Substitutions in a minibinder against an enamine/imine deaminase

The starting design is a 65-residue helical minibinder, predicted to rest its first two helices against an enamine/imine deaminase. Nothing here is measured: the structures and the effects on binding all come from computer prediction.

Target sequence: MPKTGFYADGAPTPAGPYSHGVVANGFLYTAGFGPQDATNDHAVPESVGDQTRQVLRNIQKVLAVHGLTLDDVVKSTVHLQDLADFAEFNEAYEEFFTAPYPVRTTVGSNLANILVEIDVVAALPQA

Starting design: SRYRFRGMSEEEAERVAIQALENYLRLGGSERFFQRIVDVFEDVFGLSRDEAERFLREVLRRYFQ

Predicted structure:
């Protein structure tokens, strides 16, 4: 099969026709995740820092389905509602990664009642 | 089984483990892949390594015999 899609238990319910993750050609691609906590009625933390932490915890659940951690991430794409929050976002993000870091793009975007959304691409181990 | 997981219930952790172990078996059941799943349950979900190995082998035995 050219791709394999899946849903990770404990990650936020999709709001439309997309998979939580797709595996293709040795990579795992995630959906964009917001900071909803599926274990707490999809509650959203107040600060951009705490939202970032929750987004990354949601992504960790998706990666776990294939035995991956954030150390396997090669690229992250970050959307911030307000680029003035970059420093607080970056401080929280830093807590989850060690060198070598994934490549990263950070952009300002209009987001629906959240401050941060992230998607990642991770490399699967060679067979 | 009285495991305490970071950020999830035992029922949620069991479902994640089932998903990961399905992939482990589908991809040939390598010890290297099993140990990657152990790493996740230790590093991300907060078990000791011994607990993570026991938990995952219990799930494997219960759902994949």
């Amino acid at each position: 099969m050219p791709k394999t899609g899946f849903y990770a238990d404990g990650a936020p319910t999709p709001a439309g026709p997309y998979s939580h993750g797709v595996v293709a050609n040795g990579f795992l691609y995630t959906a964009g995740f917001g900071p909803q906590d599926a274990t707490n009625d999809h509650a959203v933390p107040e600060s951009v820092g705490d939202q970032t932490r929750q987004v990354l915890r949601n992504i960790q659940k998706v990666l776990a389905v294939h035995g991956l951690t954030l150390d396997d991430v090669v690229k992250s794409t970050v959307h911030l509602q307000d680029l003035a929050d970059f420093a607080e976002f970056n401080e929280a993000y830093e807590e989850f990664f060690t060198a070598p870091y994934p490549v990263r793009t950070t952009v300002g975007s209009n987001l629906a009642n959240i401050l941060v959304e992230i998607d990642v691409v991770a490399a699967l181990p060679q067979a | 089984s009285r495991y305490r997981f970071r950020g999830m219930s035992e029922e949620e952790a069991e479902r994640v483990a089932i998903q990961a172990l399905e992939n482990y078996l589908r991809l040939g059941g390598s010890e290297r892949f099993f140990q990657r799943i152990v790493d996740v349950f230790e590093d991300v979900f907060g078990l000791s390594r011994d607990e993570a190995e026991r938990f995952l082998r219990e799930v494997l035995r219960r759902y994949f015999q």

The site centres on a target helix carrying Gln60, Lys61, Ala64, Val65 and His66, and on Gly67 in the loop just beyond. The binder's first helix lies against Val65 and His66 and reaches the target loop holding Tyr7 and Asp9. Its second helix runs from target Pro125 and Asp72, past Gly67 and Ala64, to Gln60. Each design is made from the running best and compared with it, beginning with the starting design.

1. Q: Binder Gln19 hydrogen-bonds to the backbone of target Tyr7 and Asp9 and rests on Val65. Binder Arg36 hydrogen-bonds to the target's Gly67 backbone, forms a salt bridge with Asp72 and lies against Pro125, while binder Val40 covers target Ala64 and Gly67. Would a design changing glutamine 19 to lysine, arginine 36 to leucine and valine 40 to glycine be preferred over the running best? A: No, the running best is predicted to bind far better. The variant finds no reliable placement on the target. Leucine cannot make arginine's polar bonds, and glycine gives up packing and tends to loosen a helix, but the loss cannot be assigned to any one substitution.

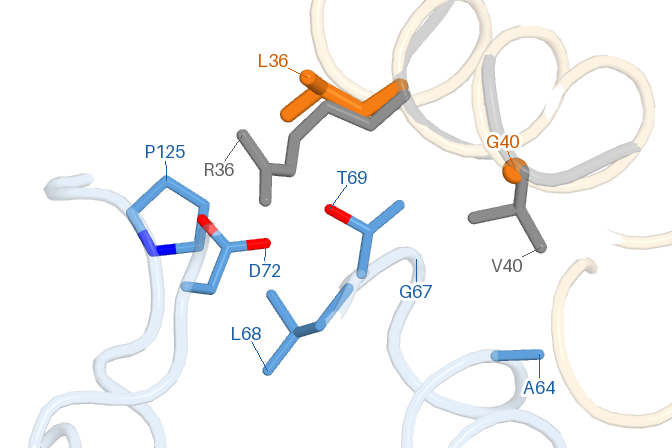
Arginine 36 to leucine and valine 40 to glycine, laid onto the earlier pose near target Ala64, Gly67, Asp72 and Pro125, with old side chains gray, new ones orange and target residues blue. These views use one predicted model apiece and draw its polar contacts as dashes; the discussion ignores those that don't recur across predictions.

2. Q: Binder Arg15 lies against target Asp9 in a salt bridge, and binder Gln19 and Arg36 make the bonds just described. Does changing arginine 15 to alanine, glutamine 19 to arginine and arginine 36 to leucine improve, impair or maintain binding? A: It likely impairs it severely. Again the prediction yields no dependable complex. The side chains behind the salt bridges to target Asp9 and Asp72 are both gone, which could matter, although the change at binder position 19 might be enough by itself.

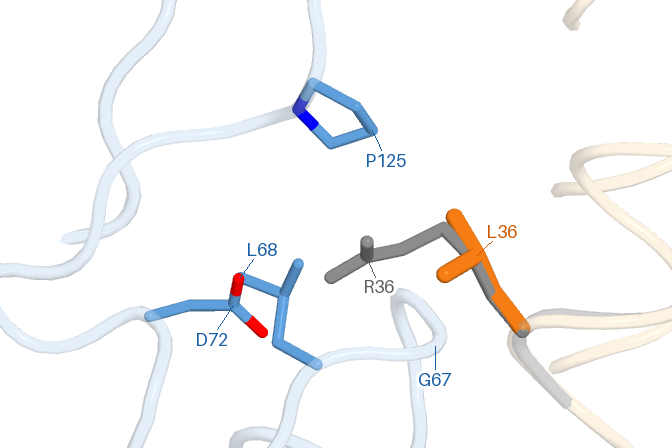
Arginine 36 to leucine, laid onto the earlier pose near target Gly67, Asp72 and Pro125.

3. Q: Binder Asn23 hydrogen-bonds to the target's Val65 backbone and to His66, and both it and binder Phe33 lean on that histidine. With binder Gln19 still bonded to the Tyr7 loop, is the effect of glutamine 19 to lysine, asparagine 23 to aspartate and phenylalanine 33 to glutamine on affinity positive, negative or null? A: Negative, by prediction. Binder Lys19 keeps target Tyr7 and Val65 but loses the Asp9 backbone bond. Binder Asp23 holds target His66 but drops the Val65 backbone bond, probably because a carboxylate has no hydrogen to donate, and binder Gln33 only grazes His66 and Pro125. Binder Arg36 also lets go of target Gly67 and Pro125, and small gains elsewhere apparently do not compensate. Since this design still docks, lysine alone is unlikely to explain design 1.

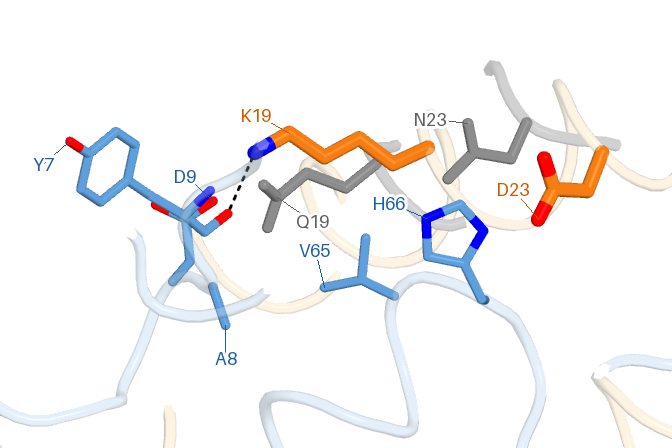
Glutamine 19 to lysine and asparagine 23 to aspartate, beside target Tyr7, Asp9, Val65 and His66.

4. Q: Binder Gln19 bridges the target's Tyr7 loop and Val65. How would you describe the impact on binding of glutamine 19 to glutamate alone? A: Strongly negative, most likely. No convincing pose emerges. Glutamate has nearly the same shape, so chemistry is the probable cause: it cannot donate hydrogen bonds to backbone carbonyls as the amide can, and it brings a negative charge close to target Asp9.

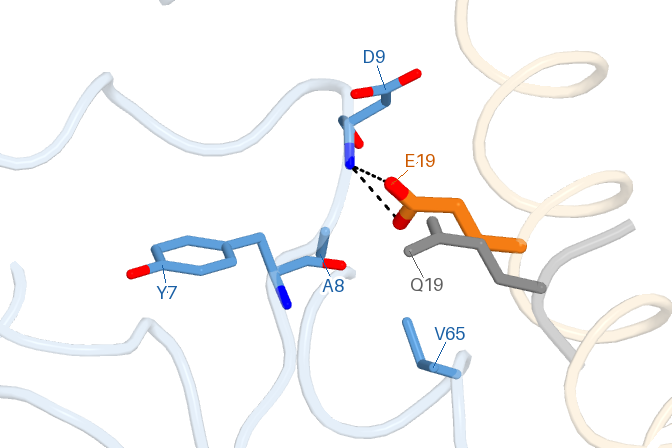
Glutamine 19 to glutamate, with target Tyr7, Ala8, Asp9 and Val65.

5. Q: Binder Asp50, in the third helix, has no lasting contact with the target. Is aspartate 50 to glutamate likely to strengthen binding? A: No, it is predicted to be neutral. Glu50 also stays clear of the target and keeps the same charge. Binder Arg36 adds some packing against target Gly67, to no evident benefit, and the starting design remains the running best.

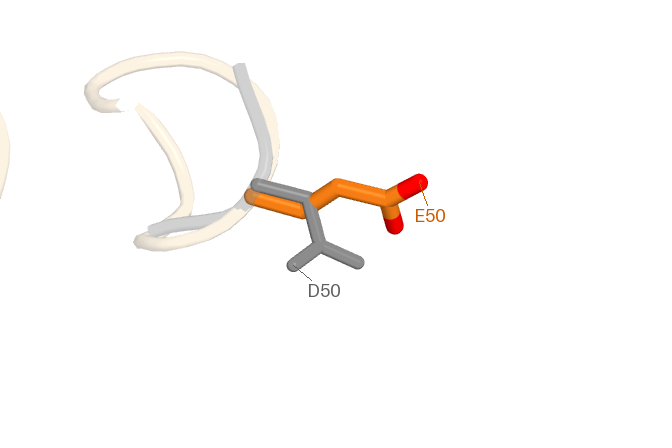
Aspartate 50 to glutamate, with no target residue close enough to draw.

6. Q: Binder Val16 only brushes target Asp9 and Ala64, binder Glu22 makes no regular contact, and binder Phe33 rests on target His66. Would a design changing valine 16 to isoleucine, glutamate 22 to alanine and phenylalanine 33 to tyrosine be preferred over the running best? A: Yes, it is predicted to bind better, and all three substitutions carry forward. Binder Ile16 reaches target Lys61, and binder Tyr33 hydrogen-bonds to the target's His66 backbone, while Ala22 stays out of contact. Slightly more hydrophobic reach, an added hydroxyl and alanine's preference for helices could each help, but their shares cannot be separated.

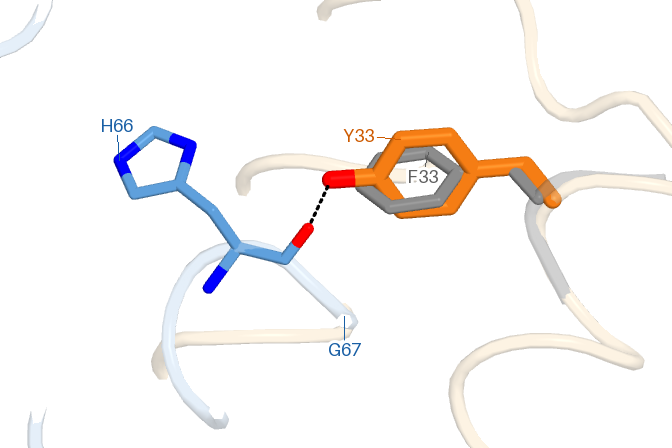
Phenylalanine 33 to tyrosine, next to target His66 and Gly67.

7. Q: Binder Met8, in the loop before the first helix, lies against target Lys61. Does methionine 8 to isoleucine improve, impair or maintain binding? A: It likely improves it, and this design becomes the running best. Ile8 keeps the same partner, while binder Glu12 now meets target Gly10 and binder Ile16 meets target Ala64. Binder Gln19 gives up its bond to the target's Asp9 backbone but keeps the one to Tyr7. Perhaps the stiffer, branched side chain seats this end of the binder better against the hydrocarbon stem of the lysine.

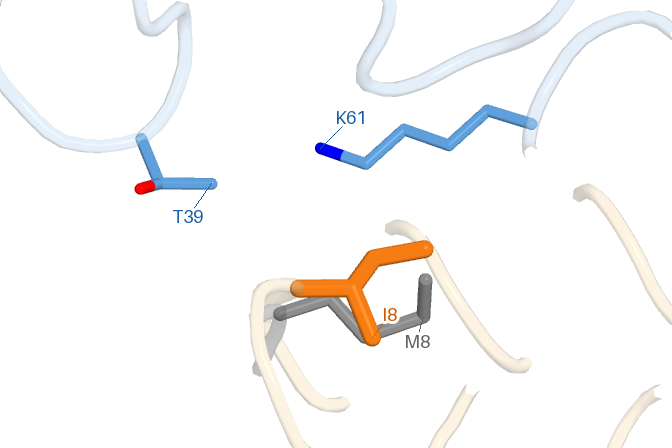
Methionine 8 to isoleucine, near target Thr39 and Lys61.

8. Q: Binder Ile8 touches target Lys61, binder Gln19 holds the target's Tyr7 backbone and Val65, and binder Asn23 bonds to the Val65 backbone. Is the effect of isoleucine 8 to methionine, glutamine 19 to arginine and asparagine 23 to phenylalanine on affinity positive, negative or null? A: The predicted effect is strongly negative, with no trustworthy docked arrangement. Methionine allowed docking earlier, so suspicion falls on the other two. Both replace a compact amide with something bulkier, and phenylalanine cannot make the backbone hydrogen bond.

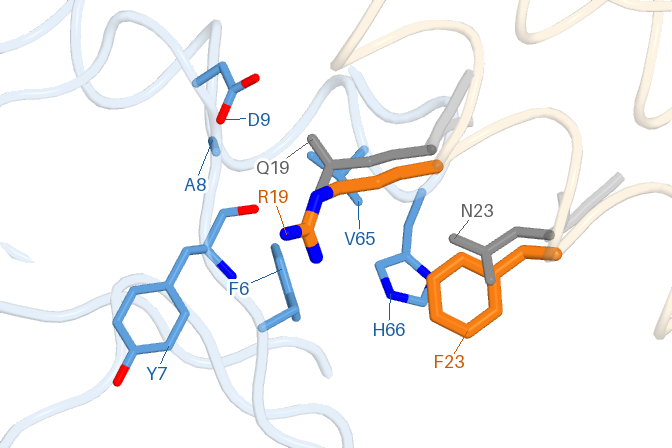
Glutamine 19 to arginine and asparagine 23 to phenylalanine, with target Tyr7, Asp9, Val65 and His66.

9. Q: Binder Gln19 both bonds to the target's Tyr7 backbone and leans on Val65. How would you describe the impact on binding of glutamine 19 to phenylalanine? A: Very negative, most likely. The binder adopts a different pose, with Phe19 against target Val65, His66 and Gly67. The ring finds surface to cover but cannot bond to the Tyr7 backbone, suggesting that a hydrogen-bond donor here helps set the binder's orientation.

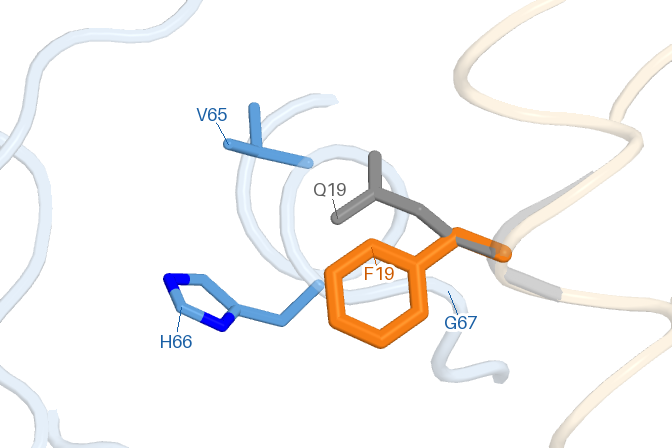
Glutamine 19 to phenylalanine, with the old binder laid onto the new pose at target Val65, His66 and Gly67.

10. Q: Binder Glu51, in the third helix, has no consistent partner on the target. Is glutamate 51 to aspartate likely to strengthen binding? A: No, it is probably neutral in the prediction, and it is not kept. Asp51 has no partner either, and shortening an acidic side chain away from the interface presumably changes little that the target encounters.

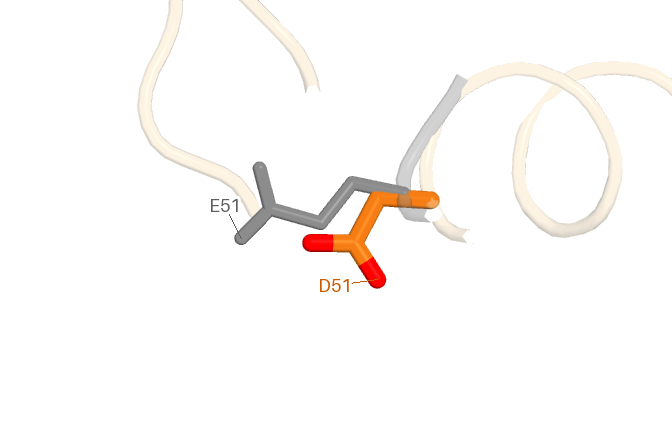
Glutamate 51 to aspartate, too far from the target for any of its residues to appear.

11. Q: Binder Tyr24, in the first helix, does not steadily touch the target. Would a design changing tyrosine 24 to serine be preferred over the running best? A: No, neither is predicted to bind better, so tyrosine stays. Ser24 makes no contact either. Binder Asn23 and Tyr33 gain packing on target His66 while binder Ile16 loses it on target Asp9, and these small adjustments may simply cancel.

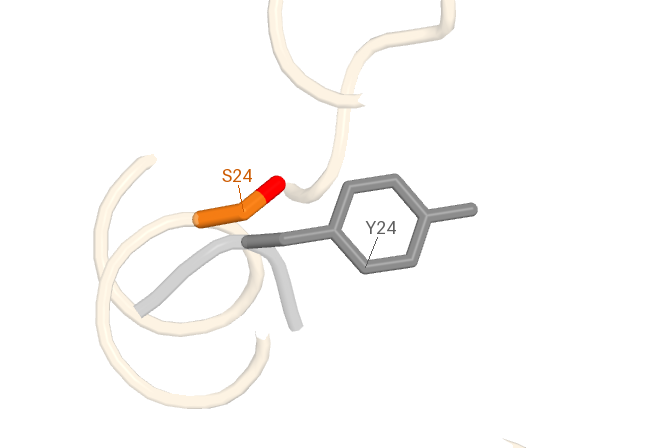
Tyrosine 24 to serine, with no target residue within drawing distance.

12. Q: Binder Phe45, in the second helix, covers target Lys61 and Ala64. Does phenylalanine 45 to leucine improve, impair or maintain binding? A: It likely impairs it greatly. Leu45 keeps no stable hold on the target and the pose shifts, with binder Glu12 leaving target Gly10 and binder Ile16 leaving Asp9 and Lys61. Leucine is hydrophobic too, so what is missing is probably the reach and flat face of the ring, which seems to support the neighbouring contacts as well.

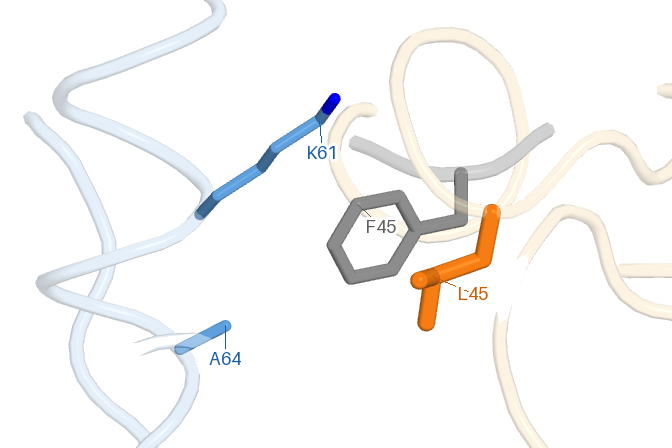
Phenylalanine 45 to leucine, beside target Lys61 and Ala64.

13. Q: Binder Glu42, also in the second helix, makes no persistent target contact. Is the effect of glutamate 42 to aspartate on affinity positive, negative or null? A: Null, as computed. Asp42 preserves the charge and stays off the interface. Binder Gln19 regains its bond to the target's Asp9 backbone, but that brings no clear advantage, and the running best stands.

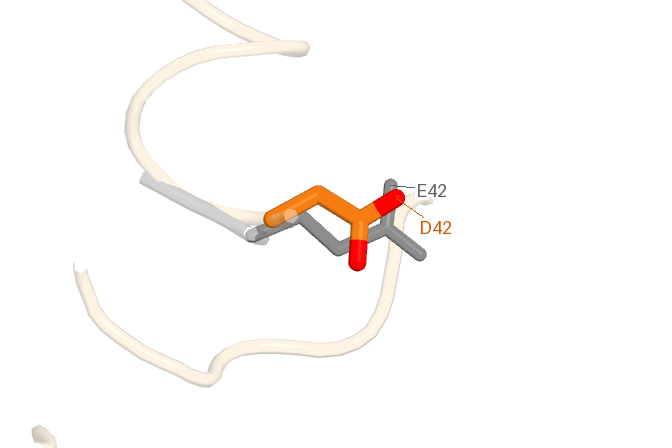
Glutamate 42 to aspartate, with no target residue near enough to show.

14. Q: Binder Arg15 rests against target Asp9 and pairs with its charge. How would you describe the impact on binding of arginine 15 to histidine? A: Positive, most likely, and the substitution joins the running best. His15 still lies against target Asp9, with a hydrogen bond replacing the salt bridge, while binder Ile16 loses touch with that aspartate. The contacts alone do not explain the gain. Possibly the shorter, less flexible side chain suits this spacing, and exposed salt bridges often contribute little.

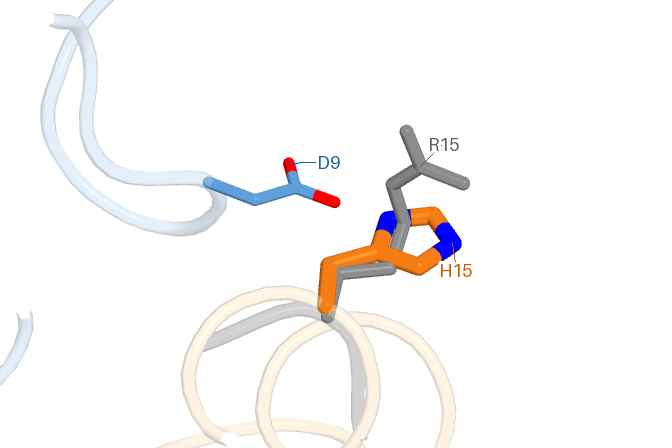
Arginine 15 to histidine, facing target Asp9.

15. Q: Binder Ala20, in the first helix, sits against target Val65. Is alanine 20 to phenylalanine likely to strengthen binding? A: No, it is predicted to weaken it drastically, and no credible pose is found. Where even a methyl group touches the target, a ring probably has no room and would keep the neighbouring binder Gln19 and Asn23 from their backbone partners.

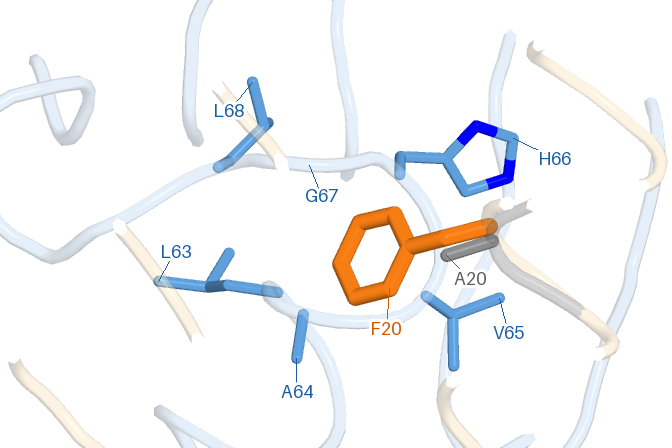
Alanine 20 to phenylalanine, laid onto the earlier pose beside target Leu63 through Leu68.

16. Q: Binder Ile37, in the second helix, only skims target Gly67. Would a design changing isoleucine 37 to glutamine be preferred over the running best? A: No, the running best is predicted to bind better. Gln37 does add a hydrogen bond to the target's Ala64 backbone, so the contacts leave the loss unexplained. Isoleucine may support the binder's own hydrophobic packing, or burying an amide may cost more than the bond returns.

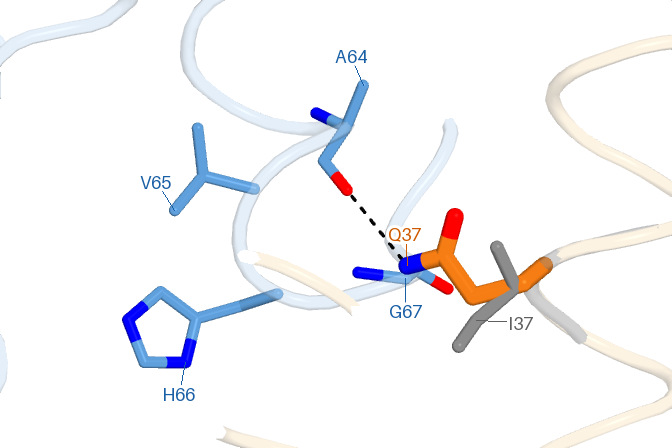
Isoleucine 37 to glutamine, near target Ala64, Val65, His66 and Gly67.

The best design overall is design 14, predicted to bind far better than the start, with a confidently modelled interface. It carries methionine 8 to isoleucine, arginine 15 to histidine, valine 16 to isoleucine, glutamate 22 to alanine and phenylalanine 33 to tyrosine.

Final design: SRYRFRGISEEEAEHIAIQALANYLRLGGSERYFQRIVDVFEDVFGLSRDEAERFLREVLRRYFQ

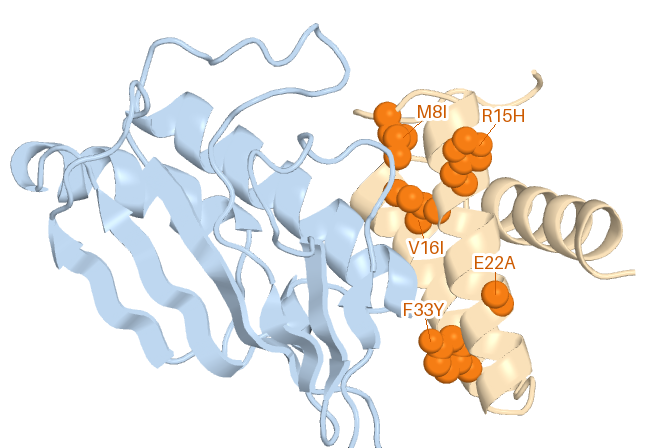
The whole final complex, with the target pale blue, the binder pale orange and the side chains that differ from the start as orange spheres.

What does this target want from a binder? Along its helix, the predictions favor closely fitted hydrophobic side chains: binder Ile8 and Ile16 at target Lys61, the ring of binder Phe45 across Lys61 and Ala64, and a small binder Ala20 against Val65. Binder Val40 and Val44 extend this surface to target Gly67 and Gln60, though neither is tested alone.

Around that patch, the predictions favor hydrogen-bond donors. Binder Gln19, at the target's Tyr7 backbone, has the clearest support, and histidine is preferred to arginine at binder position 15, facing target Asp9. Binder Asn23, Tyr33 and Arg36 bond to the backbone of target Val65, His66 and Gly67 respectively, with Arg36 also pairing with Asp72, but the evidence for these comes only from combined substitutions.

The predictions argue against an acid or an aromatic ring at binder position 19, bulk at 20, leucine in place of the ring at 45, and glutamine at 37, despite its extra hydrogen bond. The substitutions tried at binder positions 24, 42, 50 and 51, all off the interface, make little predicted difference.